# Mutating a nanobody against a ParB N-terminal domain-containing protein

The target was a bacterial ParB N-terminal domain-containing protein, possibly a single domain of it.

Target sequence: MTKKFRVNKNFSPCTSGDEDEVYRNGIFEFNITKMIEYIRKNSANIRPEVVAVEDFCKEFSSIDEAYMDKVDVSQPVIIAEIAPGRYNLIDGNHRMEKARRMGLVSLMAYKMDVEQHMQFLTDKRGYVAYIEYWNSKLR

Starting nanobody (VHH), numbered sequentially along the chain: DVQLVESGGGVVQPGGSLRLSCVASGYTDGILEMGWYRQAPGKEREKVAHITYELGAKYADSAKGRFTISRDESKNTVYLQMNSLRPEDTAAYYCRAFHYRPGRLYWGQGTLVTVSS

Predicted starting complex, target first:
Amino acid sequence: MTKKFRVNKNFSPCTSGDEDEVYRNGIFEFNITKMIEYIRKNSANIRPEVVAVEDFCKEFSSIDEAYMDKVDVSQPVIIAEIAPGRYNLIDGNHRMEKARRMGLVSLMAYKMDVEQHMQFLTDKRGYVAYIEYWNSKLR
Amino acid sequence: DVQLVESGGGVVQPGGSLRLSCVASGYTDGILEMGWYRQAPGKEREKVAHITYELGAKYADSAKGRFTISRDESKNTVYLQMNSLRPEDTAAYYCRAFHYRPGRLYWGQGTLVTVSS
């Protein structure tokens, strides 16, 4: 069920603490730390699903080669519904890259729909832009 | 705690057929994919075919049209039917499984396939 969203004038951006990790790419900034906490608190209702590595595999410019040995592919990645029916990798670049290097064809992922992940946007301007972006992709 | 045991290798003439089997035992709930790999003497190990619960089967170019991977879910057994065998198919064939918990690859010890006239 795909729906158009209206900007909530009372949207409260997800506050980021000094130790919080964020995902930033263009207008999209999500608090990953709070998203993971949300997933953990809702583990009965948010179950990981199988996803194809090739659907999310790309050249990652942020890969830290020294860290790769410590990457744990058993931890599900996070994908988010950025446009209707289209999911982007929000967290787990190193895990997805390690999976690709290991020759894996599948991993486990938490799939966050738009209503679940939108609350973790960290600023109001990004939130407004995201709503406009989402509505522009309906159809 | 996943154990993989291959069987079905042997010596066959060119044009012949073999069926390899791989039985997974132990903690098999959580295996996302199983596949067959091979390593000829002096060469790197290469994928032959894989099968996943959700995404089906895929084959390397060298295997397409000649090999078929299939699964018996009730026994956690994966098969590789190899037809029209060629001398270049001579290799040790290994079963591989990926278990998402603890995120580990498991390998069998291999079964030898020799194709010679």

All structures and effects described here were computed, and none was measured by experiment.

## Side chains across the three CDRs

The first candidate carried p.Tyr53Gln in CDR2 and was predicted to come out level with the baseline, the best design so far. Neither tyrosine nor glutamine kept a steady contact with the target, so the swap had no evident interaction to disturb. The starting design remained the baseline.

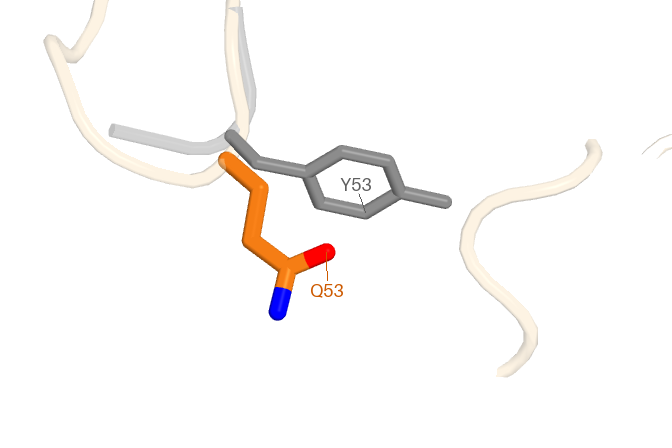
The p.Tyr53Gln site, with no target residue near enough to draw; close-ups show the old side chain in gray, the new one in orange and target residues in blue. In every panel, a dashed line is a polar contact in that particular model; the text follows the consensus of the predictions, so the two can differ.

The mutation p.Phe98Ser in CDR3 made the predicted hold on the target far looser. Phe98 had rested against the target's Val73, Leu104 and Leu107, and with serine the complex could not be modelled with confidence. A small hydroxyl-bearing side chain probably could not cover this hydrophobic patch as the ring did. Phenylalanine was kept.

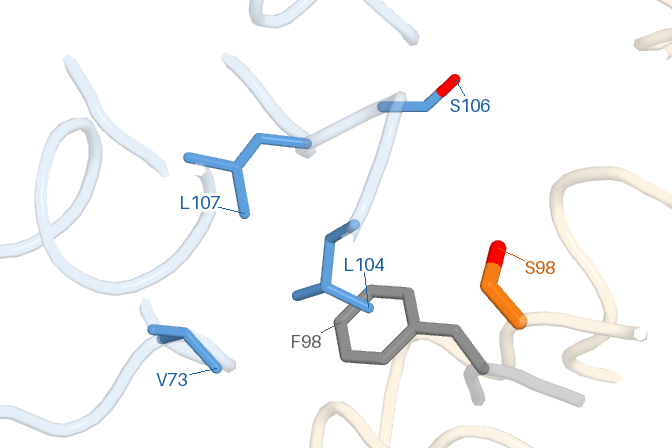
The p.Phe98Ser mutation beside target Val73, Leu104, Ser106 and Leu107.

The model suggested that p.Leu105Asn, also in CDR3, left affinity much lower than before. The binder's Leu105 had lain against target Met102 and Leu104, whereas asparagine yielded no reliable binding pose. The two residues are similar in size, which pointed to polarity: an amide is costly to bury against nonpolar partners. Leucine stayed.

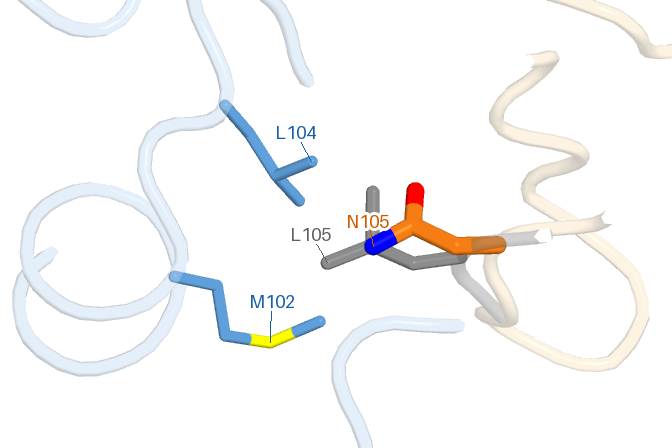
The p.Leu105Asn mutation with target Met102 and Leu104.

In CDR1, p.Leu32Phe was predicted to render the binder far less potent at binding the target. Leu32 had packed against Leu107 and Met108 on a target strand, and the phenylalanine candidate had no trustworthy pose. Both side chains are hydrophobic, and the contacts did not explain the loss. The mutation was dropped.

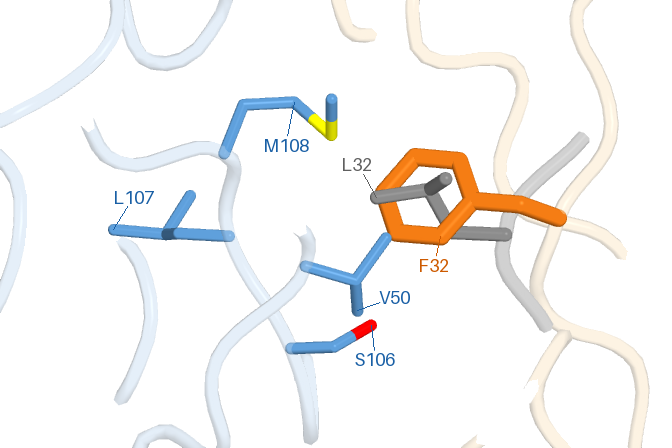
The p.Leu32Phe mutation among target Val50, Ser106, Leu107 and Met108.

For p.Arg96Ile in CDR3, the computed consequence for complex formation was a loss. Arg96 had hydrogen-bonded to the backbone of target Met102 and Gly103, where a helix gives way to a loop. Isoleucine's side chain cannot donate such bonds, which may be why its complex could not be placed reliably. Arginine was retained.

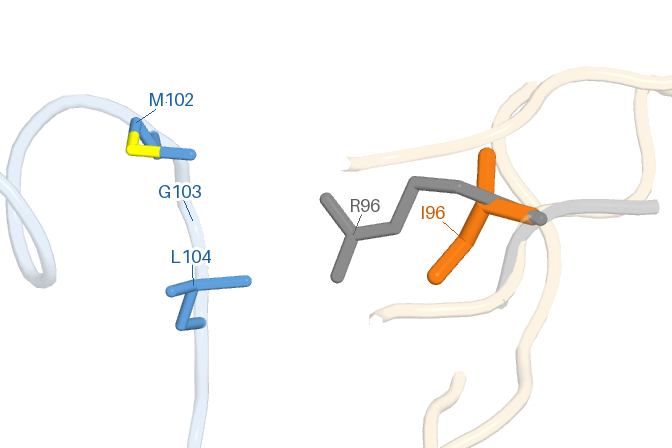
The p.Arg96Ile mutation near target Met102, Gly103 and Leu104.

## The middle of CDR3 and position 32 of CDR1

Under p.Pro102Leu in CDR3, predicted affinity went up. The binder's Pro102 had only grazed target Asp72 and Ser74, and leucine merely brushed Ser74, so local packing hardly accounted for the gain. Farther away, however, the binder's Leu32 picked up a contact with target Val50. Proline restricts the backbone, and replacing it may have let the nanobody settle a little differently. This candidate became the baseline.

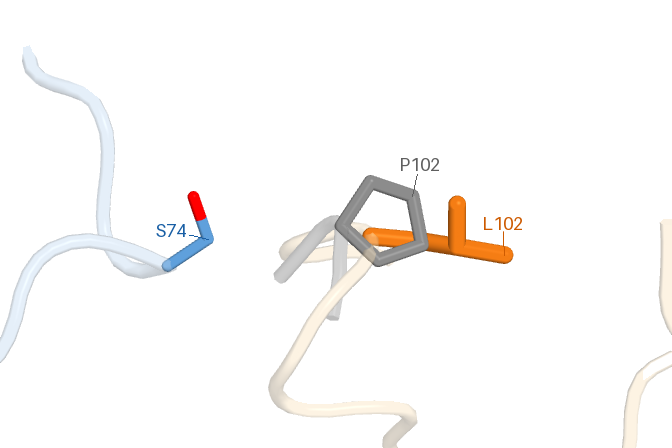
The p.Pro102Leu mutation next to target Ser74.

A candidate with p.Leu32Met in CDR1 was expected to finish about even with this new baseline. Methionine lay against the same target residues as leucine: Val50, Ser106, Leu107 and Met108. Its flexible, nonpolar chain apparently covered the same surface without adding anything, and Leu32 was kept.

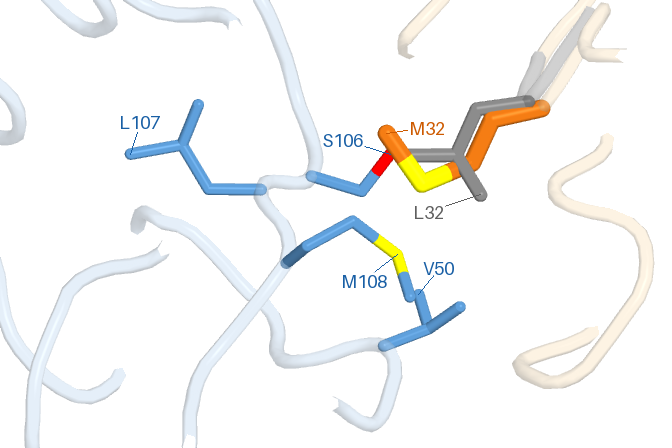
The p.Leu32Met mutation with target Val50, Ser106, Leu107 and Met108.

With p.Gly103Asn in CDR3, the modelled grip on the target became much looser. The binder's Gly103 had made only glancing contact with target Val73, Ser74 and Met102, yet asparagine left the pose uncertain. Glycine takes little room and allows backbone angles that most residues disfavor, and either property could have mattered here. The baseline was unchanged.

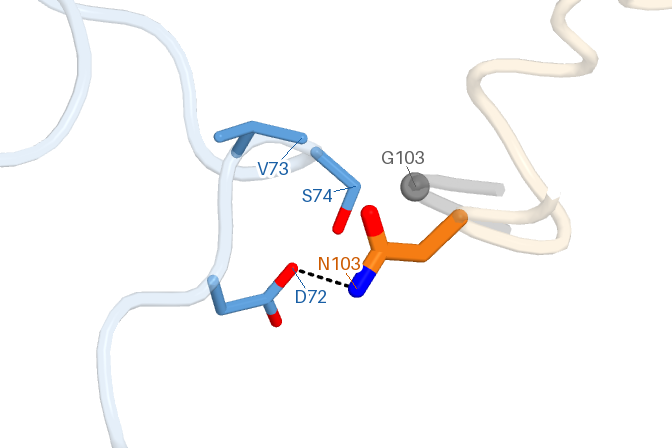
The p.Gly103Asn mutation near target Asp72, Val73 and Ser74.

## CDR2 and the end of CDR3

The mutation p.Tyr53Gln was tried again, now alongside the binder's Leu102, and the model suggested that it left affinity higher than before. Tyr53 still had no lasting contact, while Gln53 just reached target Val50. So faint a touch did little to explain the improvement. The mutation had been neutral in the starting design, so its effect may have depended on the rest of the sequence. It was carried into the baseline.

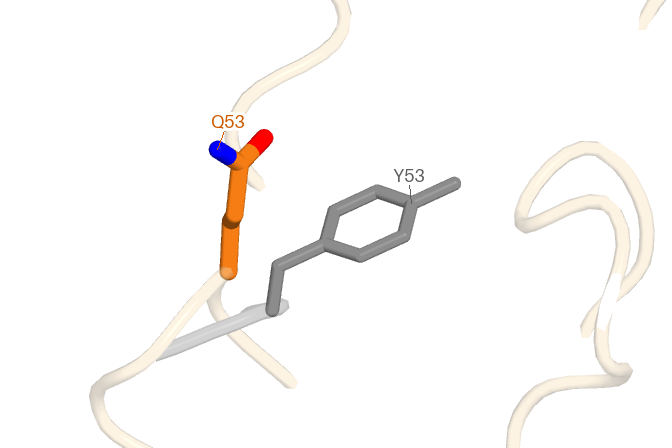
The p.Tyr53Gln mutation in the Leu102 background, with no target residue close enough to be shown.

The CDR3 mutation p.Leu105Phe was predicted to make the binder far less potent than the baseline. Leucine's packing against target Met102 and Leu104 gave way to a complex with no dependable pose. Taken with the asparagine result, this suggested that the site needed a suitable shape as well as a nonpolar surface, and that a broad, rigid ring fitted poorly. The candidate was set aside.

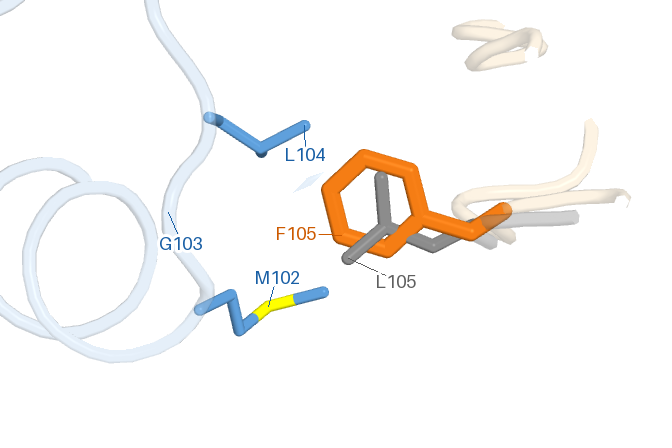
The p.Leu105Phe mutation beside target Met102, Gly103 and Leu104.

For p.Thr52Val in CDR2, the predicted effect on complex formation was a gain. Thr52 had skimmed target Val50, Val105 and Ser106, whereas valine packed against Ser106. Valine has nearly the shape of threonine, with a methyl group in place of the hydroxyl. Removing a polar group that made no hydrogen bond to the target probably allowed a snugger fit without extra bulk. Val52 joined Gln53 and Leu102 in the baseline.

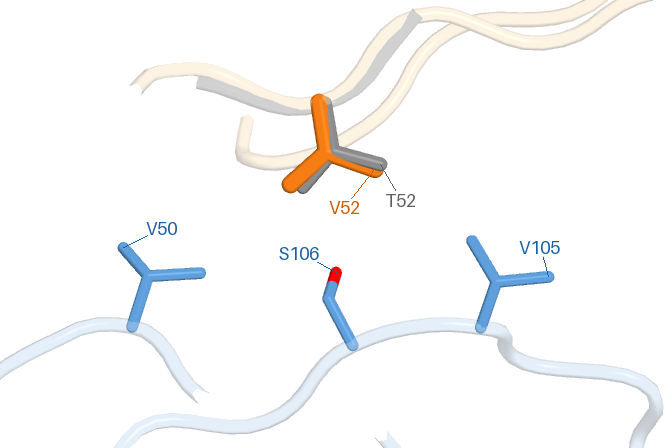
The p.Thr52Val mutation with target Val50, Val105 and Ser106.

Under p.Leu105Ile in CDR3, computed affinity held steady. Isoleucine preserved the packing against target Met102 and Leu104, and the binder's Arg96 regained a hydrogen bond to the Met102 backbone, with no net benefit. After asparagine and phenylalanine, this supported a preference for an aliphatic side chain of about leucine's size. The baseline kept Leu105.

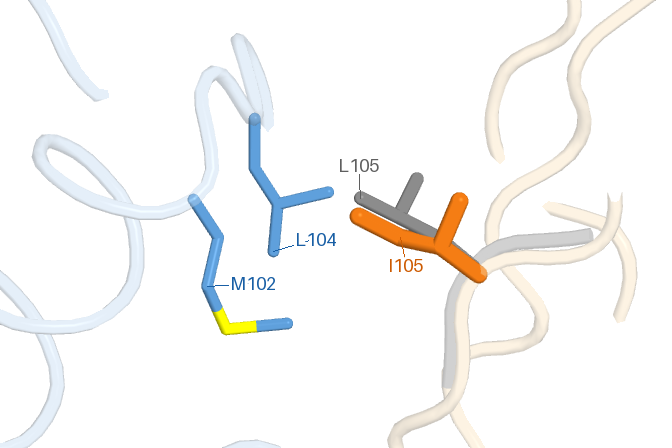
The p.Leu105Ile mutation against target Met102 and Leu104.

## CDR1 and CDR2 along the target's strands

The next candidate, p.Ile31Leu in CDR1, was predicted to come out on a par with the baseline. Neither residue touched the target consistently. Exchanging one hydrophobic isomer for the other presumably changed little at the binding surface, and Ile31 remained.

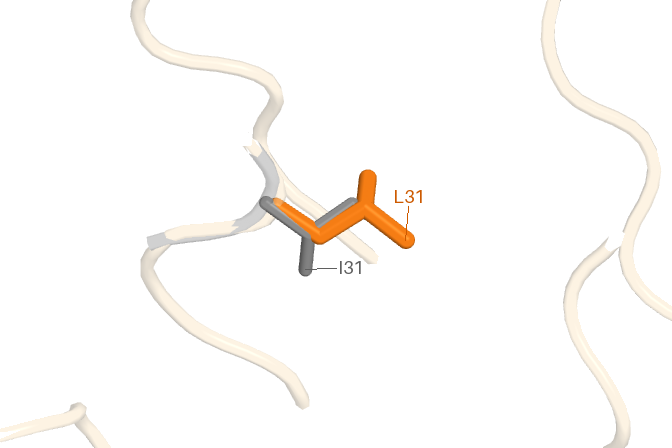
The p.Ile31Leu mutation, with no target residue within drawing range.

The mutation p.Glu33Gly in CDR1 greatly loosened the predicted hold on the target. Glu33 had packed against target Leu104 and Val105 while hydrogen-bonding to the backbone of Val105 and Ser106 and to the Ser106 side chain. Glycine maintained no contact at all. The loss probably reflected the removal of a side chain that supplied both packing and polar anchoring, and glutamate was kept.

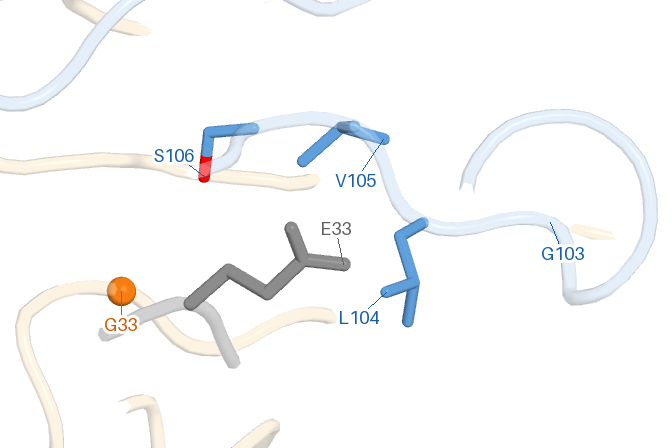
The p.Glu33Gly mutation facing target Gly103, Leu104, Val105 and Ser106.

At the same position, the model suggested that p.Glu33Leu left affinity far below that of the baseline. Leucine offered a nonpolar surface for target Leu104 and Val105, yet no convincing pose emerged. Like glycine, it lacks side-chain atoms that can accept hydrogen bonds. Together the two candidates implied that the carboxylate's bonds to the target mattered and that hydrophobic bulk could not replace them. Glu33 again stayed.

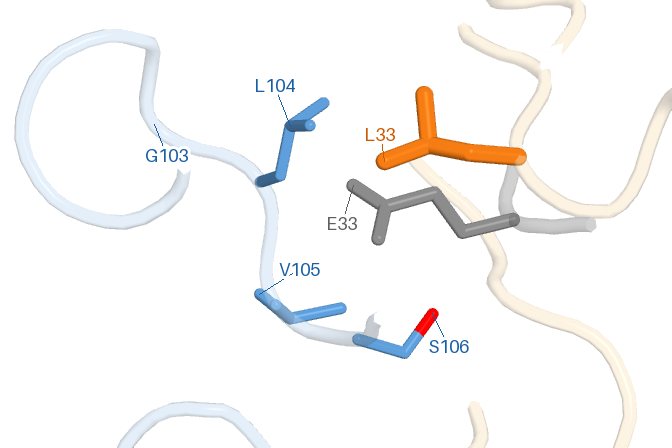
The p.Glu33Leu mutation alongside target Gly103, Leu104, Val105 and Ser106.

In CDR2, p.His50Leu was expected to leave the binder about as potent as the baseline. Leucine leaned on target Val105 just as histidine had, which suggested that the contact did not depend on the imidazole ring. Elsewhere, the binder's Leu55 gained packing against target Ser106 and its Arg96 bonded to the target's Met102 backbone, but its Leu105 lost touch with target Leu104. These shifts may have offset one another, and His50 was retained.

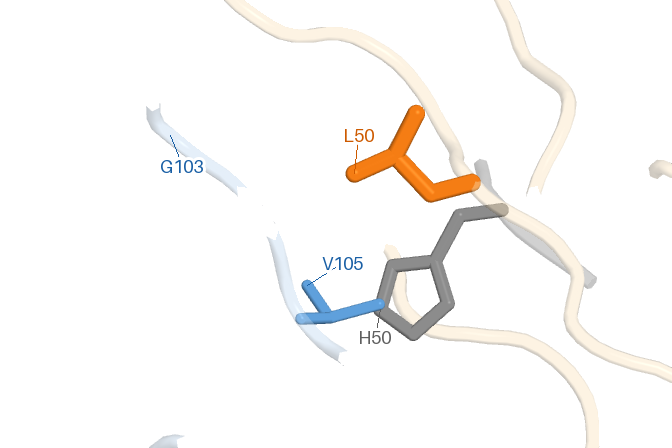
The p.His50Leu mutation near target Gly103 and Val105.

For p.Leu32Tyr in CDR1, the computed consequence for complex formation was no real difference. Tyrosine kept leucine's contacts with target Val50 and Met108 but not those with Ser106 and Leu107. The binder's Phe98 also parted from target Leu107, and its Leu105 from target Met102. The contacts did not explain why these losses cost so little, or why tyrosine was tolerated when phenylalanine had fared so poorly. Those candidates came from different baselines, so no simple rule about rings followed. Leu32 stayed.

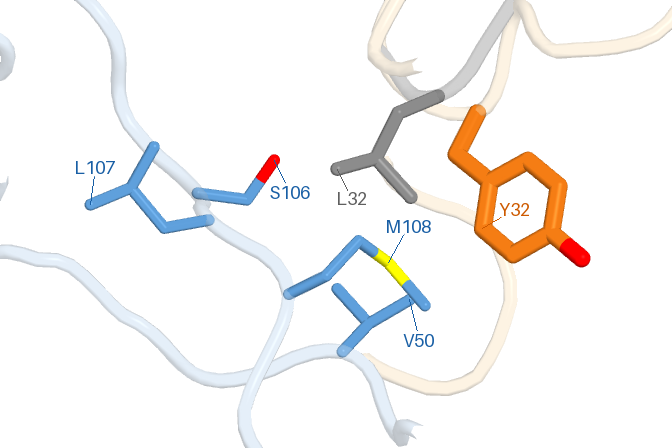
The p.Leu32Tyr mutation with target Val50, Ser106, Leu107 and Met108.

Under p.Val52Leu in CDR2, predicted affinity went down. Leucine reached target Val105 as well as Ser106, but packing was lost between binder Glu33 and target Leu104, binder Leu55 and target Ala52, and binder Phe98 and target Leu107. The longer side chain may have nudged the surfaces apart, gaining a local contact at the expense of the wider fit. The baseline kept Val52.

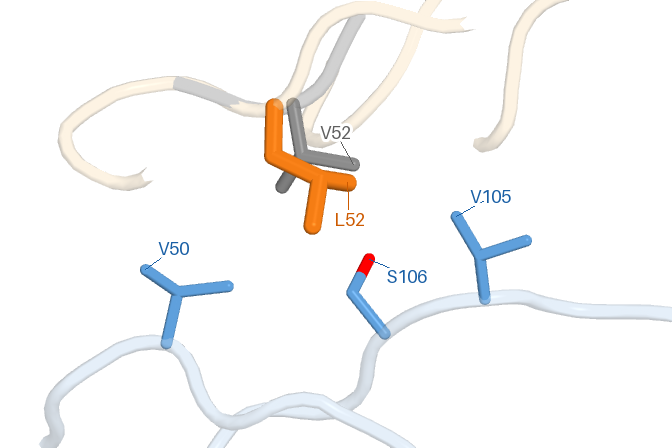
The p.Val52Leu mutation beside target Val50, Val105 and Ser106.

## The whole interface

The best design combined p.Pro102Leu, p.Tyr53Gln and p.Thr52Val. It was predicted to bind far better than the starting nanobody, and its interface was modelled with confidence.

Final sequence: DVQLVESGGGVVQPGGSLRLSCVASGYTDGILEMGWYRQAPGKEREKVAHIVQELGAKYADSAKGRFTISRDESKNTVYLQMNSLRPEDTAAYYCRAFHYRLGRLYWGQGTLVTVSS

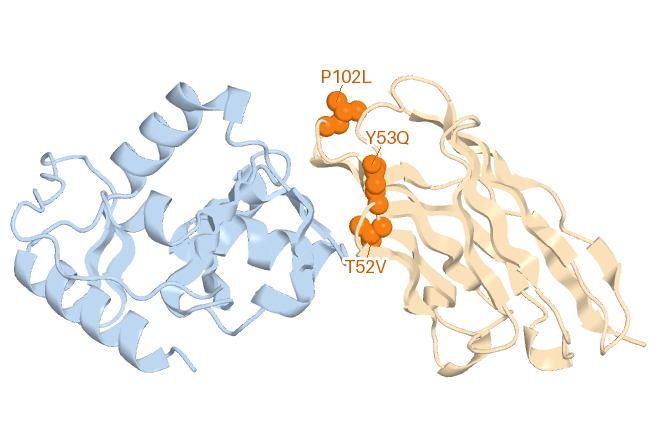
The whole final complex, with the target in pale blue, the binder in pale orange and the side chains that differ from the start as orange spheres.

The predictions favored a binder that covered the target's largely hydrophobic stretch from Met102 to Met108 while hydrogen-bonding to its backbone. Binder Glu33 supplied acceptors for target Val105 and Ser106, and binder Arg96 supplied a donor for target Gly103. Nonpolar replacements were disfavored at both positions.

Around these polar anchors, the models favored well-fitted hydrophobic side chains. Binder position 98 preferred phenylalanine to serine against target Val73, Leu104 and Leu107. Position 105 suited leucine or isoleucine against target Met102 and Leu104, and position 52 did best with compact, nonpolar valine against target Ser106. Position 32, facing target Val50 and Ser106 to Met108, accepted leucine, methionine or tyrosine, while position 50 accepted histidine or leucine against target Val105.

The final model also had binder Leu55 on target Val50 to Ala52, binder Tyr100 on target Met108, and a salt bridge from binder Lys58 to target Glu54, although none of these positions was mutated. At the edge of the interface, the predictions favored leucine over proline at binder position 102 and, in that background, glutamine at position 53.

In the binder, the predictions argued against removing the hydrogen-bonding groups at 33 and 96, placing a small polar residue at 98, using an amide or a ring at 105, lengthening valine to leucine at 52, or replacing Gly103 with asparagine. Phenylalanine at 32 was also disfavored in the one background where it was tried.